User: The target is Kelch-like protein 21 from Folsomia candida, possibly a single domain of it.

Target sequence: MFASETKENVERRVVVKDVEKGVMELMLGYMYCGEVTVLPDLLNLIDLYKAAHKYCMVPLRIWCAYQLAENYLNCDNVLELWSLAKTYEETGLMEETKRFMKAGKRQVFQDLELYLEFNKIFPDLMHELFLQ

Starting nanobody, numbered sequentially: QVQLVESGGGLVQAGGSLRLSCAASGRTDGIFLMGWFRQAPGKERDIVAAIFINTGIPYYADSVKGRFTISRDNAKNTVYLQMNSLKPEDTAVYYCNARRGSSVPPEERNSWGQGTQVTVSS

Model: All structures and binding outcomes here come from computation rather than measurement.

User: What happens on changing the nanobody's threonine 55 to methionine?

Model: Thr55, in CDR2, packs against the target's Ile46, Glu80 and Leu84, hydrogen-bonds to Glu80, and makes backbone hydrogen bonds to Lys50 and Glu80. The variant underperforms by a wide margin in silico. Methionine reaches the target's Leu81 but loses the side-chain hydrogen bond, and is probably too long for this site.

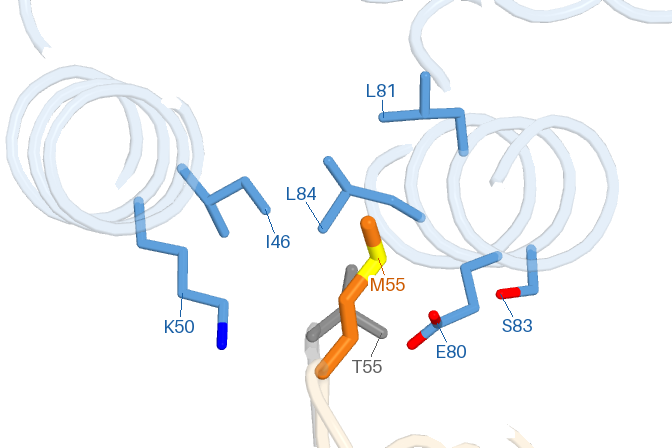
Threonine 55 to methionine near Ile46, Glu80 and Leu84, with the old side chain gray, the new one orange and target residues blue. Only one of the repeated predictions is pictured each time, with dashes for its possible hydrogen bonds; the description keeps to bonds found in a majority of the models.

User: What about phenylalanine 32 to tyrosine with proline 106 to glutamate?

Model: Phe32, in CDR1, grazes the target's Asp76, Glu80 and Phe118, while Pro106, in CDR3, has no lasting contact. The pair is predicted to be tolerated, without a gain. Tyr32 remains peripheral, and Glu106 approaches the target's like-charged Asp111, so neither seems to add much. The starting design remains the current lead.

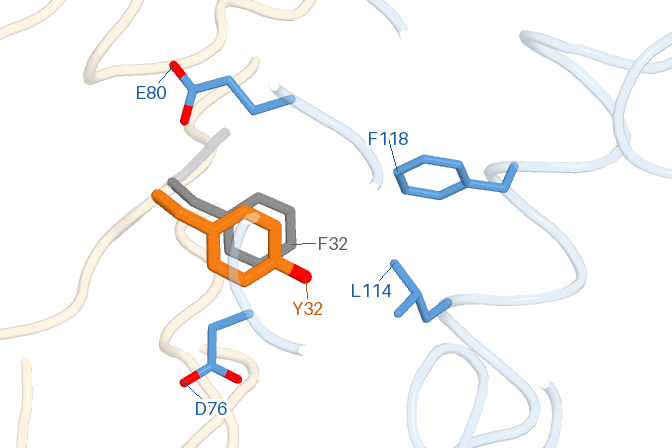
Phenylalanine 32 to tyrosine near the target's Asp76, Glu80, Leu114 and Phe118.

User: And threonine 55 to aspartate?

Model: This replaces the residue nestled among the target's Ile46, Glu80 and Leu84. It is predicted to be severely damaging, and no reliable binding arrangement emerges. A negative charge probably suits neither the hydrophobic neighbors nor the acidic Glu80.

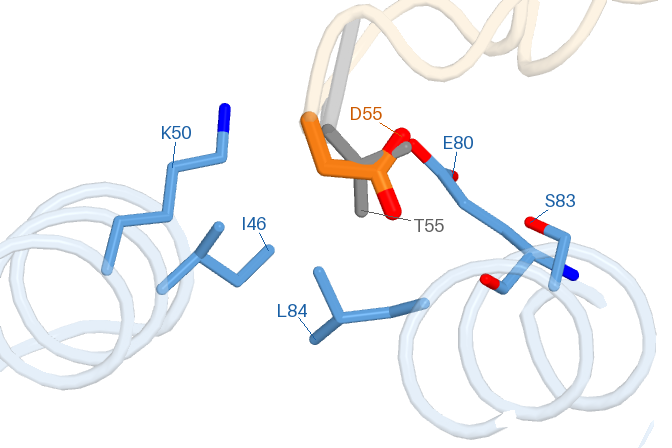
Threonine 55 to aspartate, overlaid on the earlier pose, near Ile46, Glu80 and Leu84.

User: How do glycine 30 to leucine and serine 102 to proline fare?

Model: Gly30, in CDR1, has no consistent partner, and Ser102, in CDR3, hydrogen-bonds to the target's Asp76. This variant outperforms the start in silico and becomes the current lead. Pro102 packs against the target's Cys75, Asp76 and Gln107, the nanobody's Ser103 takes up a backbone hydrogen bond to Asp76, and Leu30 brushes that same residue. Proline may steady the loop, though either substitution could be responsible.

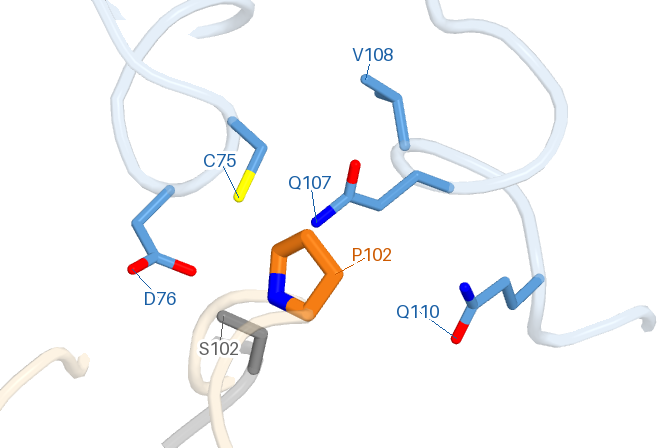
Serine 102 to proline near the target's Cys75, Asp76 and Gln107.

User: What does glycine 101 to proline do?

Model: Gly101, in CDR3, only skims the target's Asp76. The substitution is predicted to stabilize the complex and joins the current lead. Pro101 rests against Asp76, and its ring likely adds contact surface while restraining a flexible backbone.

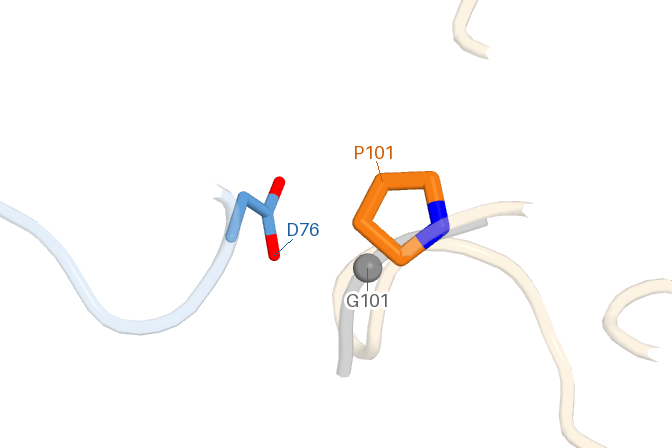
Glycine 101 to proline beside the target's Asp76.

User: What about threonine 55 to isoleucine with arginine 99 to leucine?

Model: Thr55 lies against the target's Ile46, Glu80 and Leu84. Arg99, in CDR3, forms salt bridges with the target's Asp111 and Glu117 and packs on Leu114. Together the substitutions underperform the current lead in silico. Ile55 adds contact with Ser83, and Leu99 touches Leu114 and Phe118, but both salt bridges disappear. That loss is a plausible cause, although isoleucine's extra bulk could contribute.

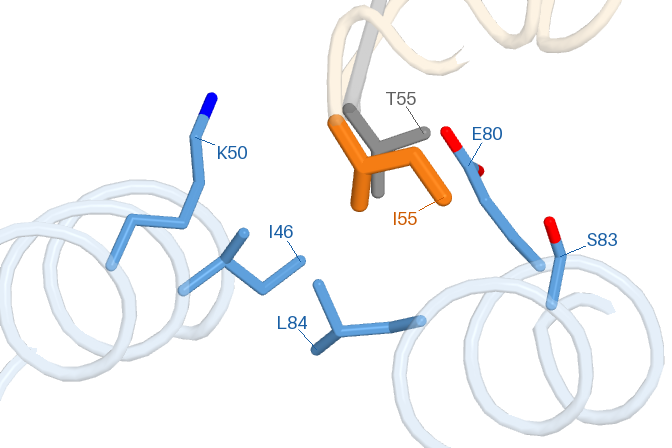
Threonine 55 to isoleucine among the target's Ile46, Glu80, Ser83 and Leu84.

User: And isoleucine 53 to histidine with asparagine 110 to lysine?

Model: Ile53, in CDR2, lightly touches the target's Glu80, and Asn110, in CDR3, hydrogen-bonds to the target's Glu113. The combination is predicted to be damaging. His53 stays marginal, while Lys110 gains a salt bridge with Glu113, so the contacts do not explain the decline.

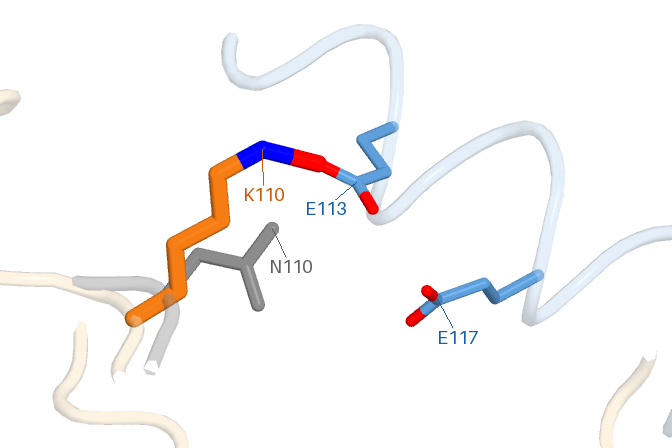
Asparagine 110 to lysine near the target's Glu113 and Glu117.

User: How about threonine 55 to valine with tyrosine 59 to tryptophan?

Model: Thr55 occupies the target's Ile46, Glu80 and Leu84 site. Tyr59, in CDR2, hydrogen-bonds to the target's Ser83 and packs against it, Ile121 and Phe122. The pair is predicted to be advantageous, and both enter the current lead. Val55 keeps the packing and backbone hydrogen bonds, probably because it matches threonine's shape. Trp59 covers Ile121 and Phe122 and hydrogen-bonds to the Ile121 backbone, an anchor that may help. The nanobody's Phe32 and Phe52 also gain packing. The two substitutions' contributions cannot be separated.

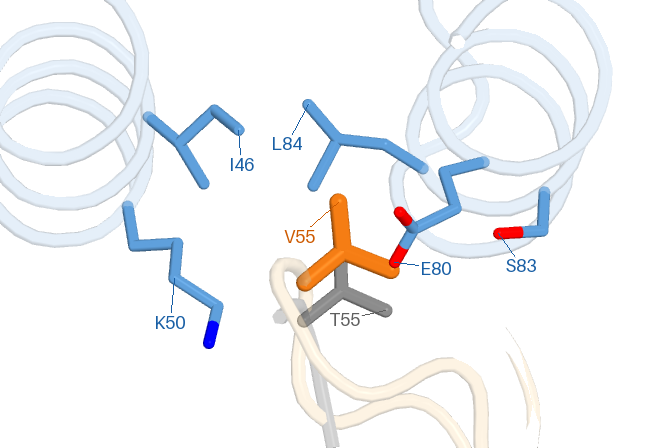
Threonine 55 to valine near the target's Ile46, Lys50, Glu80 and Leu84.

User: What follows from proline 102 to threonine?

Model: Pro102 sits against the target's Asp76. Replacing it is predicted to be tolerated, with essentially no change, so proline stays. Thr102 hydrogen-bonds to the target's Gln107 backbone and packs on Gln110, apparently offsetting losses that include the backbone bond from the nanobody's Ser103 to Asp76.

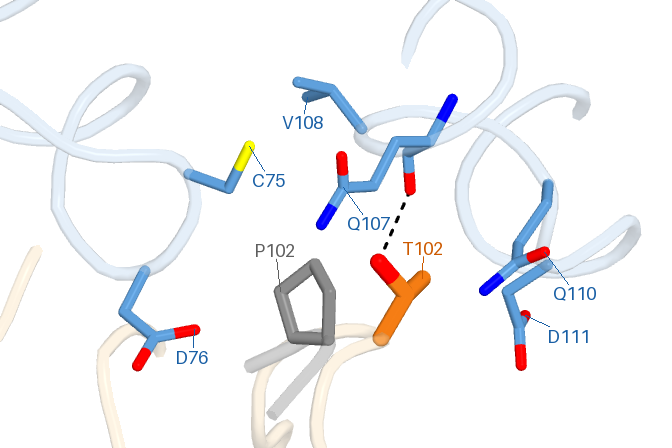
Proline 102 to threonine near the target's Asp76, Gln107 and Gln110.

User: What about asparagine 54 to leucine with tryptophan 59 to tyrosine?

Model: Asn54, in CDR2, touches the target's Leu43 and hydrogen-bonds to Glu80 through both side chain and backbone. Trp59 holds the target's Ile121 and Phe122. This variant is predicted to destabilize the complex. Leu54 finds Leu42 and Ile46 but cannot make the side-chain bond, and Tyr59 lacks the bond to the Ile121 backbone. Either loss could matter.

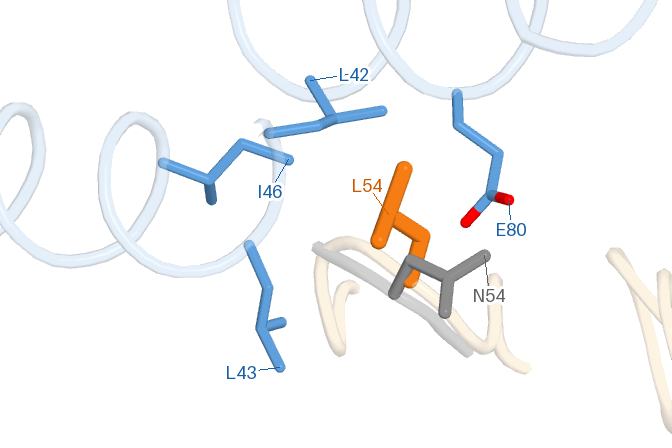
Asparagine 54 to leucine near the target's Leu42, Leu43, Ile46 and Glu80.

User: And phenylalanine 32 to leucine with tryptophan 59 to phenylalanine?

Model: Phe32 now packs against the target's Leu79, Glu80 and Leu114, while Trp59 bonds to the target's Ile121 backbone. In silico, the variant underperforms. Leu32 retains only Glu80, and Phe59 adds Phe118 but has no hydrogen-bond donor in its ring. The nanobody's Ile53 and Asn54 also lose backbone bonds to Glu80, suggesting that the smaller side chains unsettle CDR2.

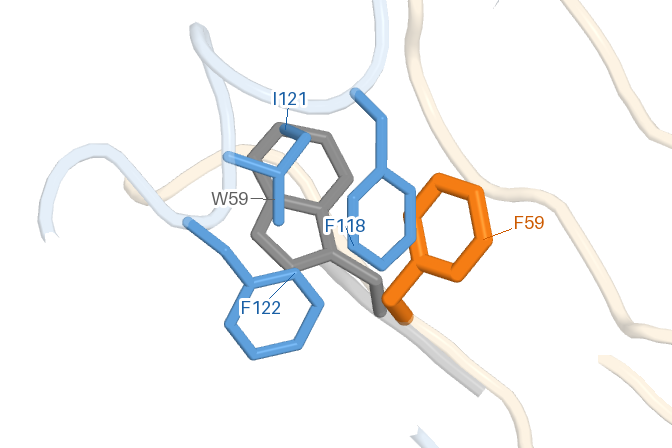
Tryptophan 59 to phenylalanine near the target's Phe118, Ile121 and Phe122.

User: How do phenylalanine 52 to glutamate and proline 101 to asparagine compare?

Model: Phe52, in CDR2, contacts the target's Leu79, Glu80, Ser83, Phe118 and Phe122, and Pro101 contacts the target's Asp76. The pair is predicted to be highly damaging, leaving no dependable model of the complex. Putting a charge into this largely hydrophobic patch beside Glu80 is a likely cause, though losing proline may contribute.

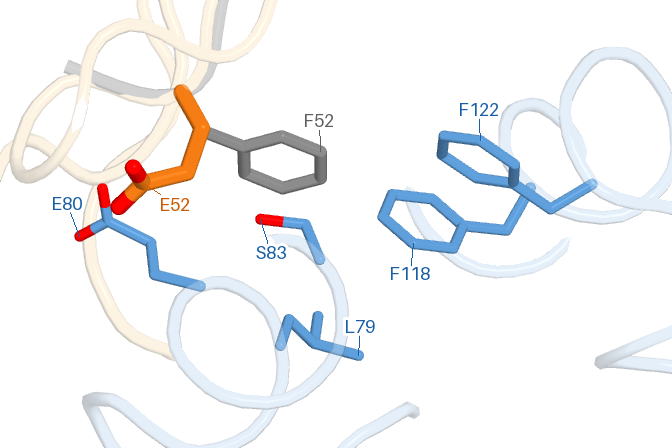
Phenylalanine 52 to glutamate, overlaid on the earlier pose, near Leu79, Glu80, Phe118 and Phe122.

User: What about phenylalanine 32 to glutamate with proline 101 to glycine?

Model: Phe32 lies on the target's Leu79, Glu80 and Leu114, and Pro101 on the target's Asp76. The variant is predicted to destabilize the complex sharply, and its placement becomes uncertain. Glutamate would bring negative charge to an acidic area, while glycine probably loosens CDR3.

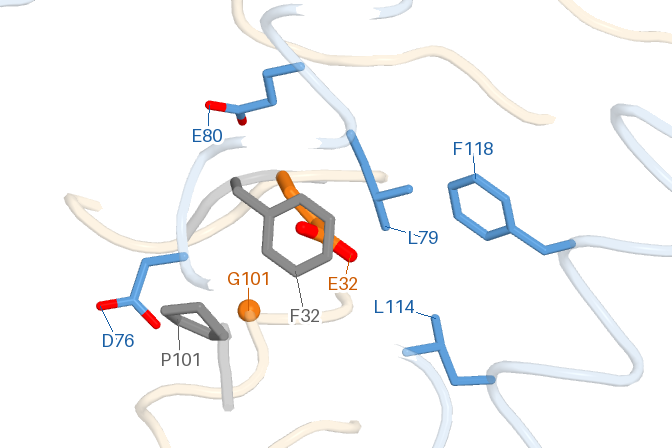
Phenylalanine 32 to glutamate and proline 101 to glycine, with the target's Asp76, Leu79, Glu80 and Leu114.

User: And phenylalanine 32 to methionine with leucine 33 to valine?

Model: Phe32 spans the target's Leu79, Glu80 and Leu114, while Leu33 just reaches the target's Phe118. These CDR1 substitutions underperform in silico. Met32 keeps only Glu80, Val33 has no steady partner, and the nanobody's framework Ile47 loses the target's Ile121. Reduced hydrophobic coverage may explain the result.

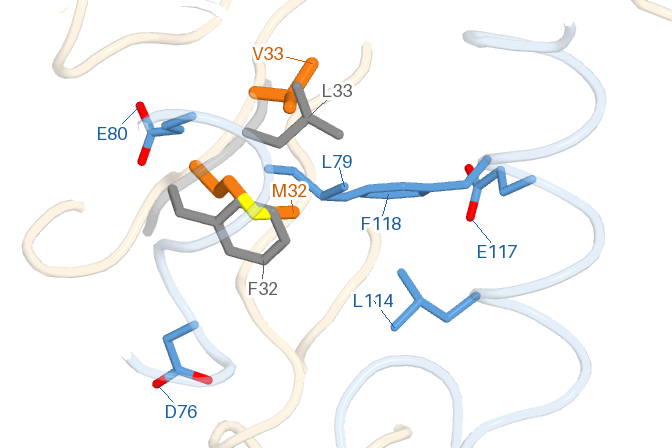
Phenylalanine 32 to methionine and leucine 33 to valine near the target's Leu79, Glu80, Leu114 and Phe118.

User: What about valine 55 to threonine with proline 101 to glycine?

Model: Val55 packs against the target's Ile46, Glu80 and Leu84, and Pro101 against the target's Asp76. Reverting both is predicted to be damaging. Thr55 makes the same contacts as valine, whereas Gly101 hardly reaches Asp76. Losing proline is the likelier cause, given its earlier predicted benefit alone.

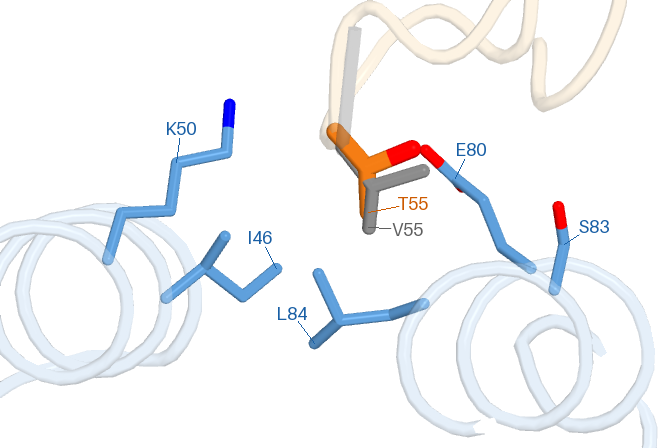
Valine 55 to threonine near the target's Ile46, Lys50, Glu80 and Leu84.

User: Which design comes out best, and what does this target want?

Model: The best carries Leu30, Val55, Trp59, Pro101 and Pro102. It far outperforms the start in silico, with a confidently predicted interface.

Final sequence: QVQLVESGGGLVQAGGSLRLSCAASGRTDLIFLMGWFRQAPGKERDIVAAIFINVGIPWYADSVKGRFTISRDNAKNTVYLQMNSLKPEDTAVYYCNARRPPSVPPEERNSWGQGTQVTVSS

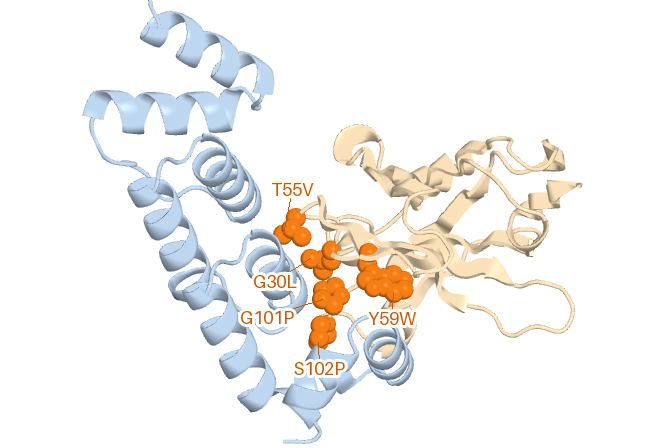
The final complex, with the target pale blue, the nanobody pale orange and side chains differing from the start as orange spheres.

The predictions favor aromatic nanobody residues over the target's hydrophobic helical surface: Phe32 on Leu79 and Leu114, Phe52 on Leu79, Phe118 and Phe122, and Trp59 on Ile121 with its backbone hydrogen bond. Around the target's Glu80, they favor hydrogen-bonding Asn54 and a small, uncharged, branched residue at 55. In CDR3, they favor Arg99 facing the target's acidic residues and Pro101 against its Asp76, while 102 accepts proline or threonine. Much of this evidence comes from paired substitutions. The predictions argue against acidic side chains at 32, 52 or 55, methionine at 55, smaller replacements at 32 or 59, and glycine at 101.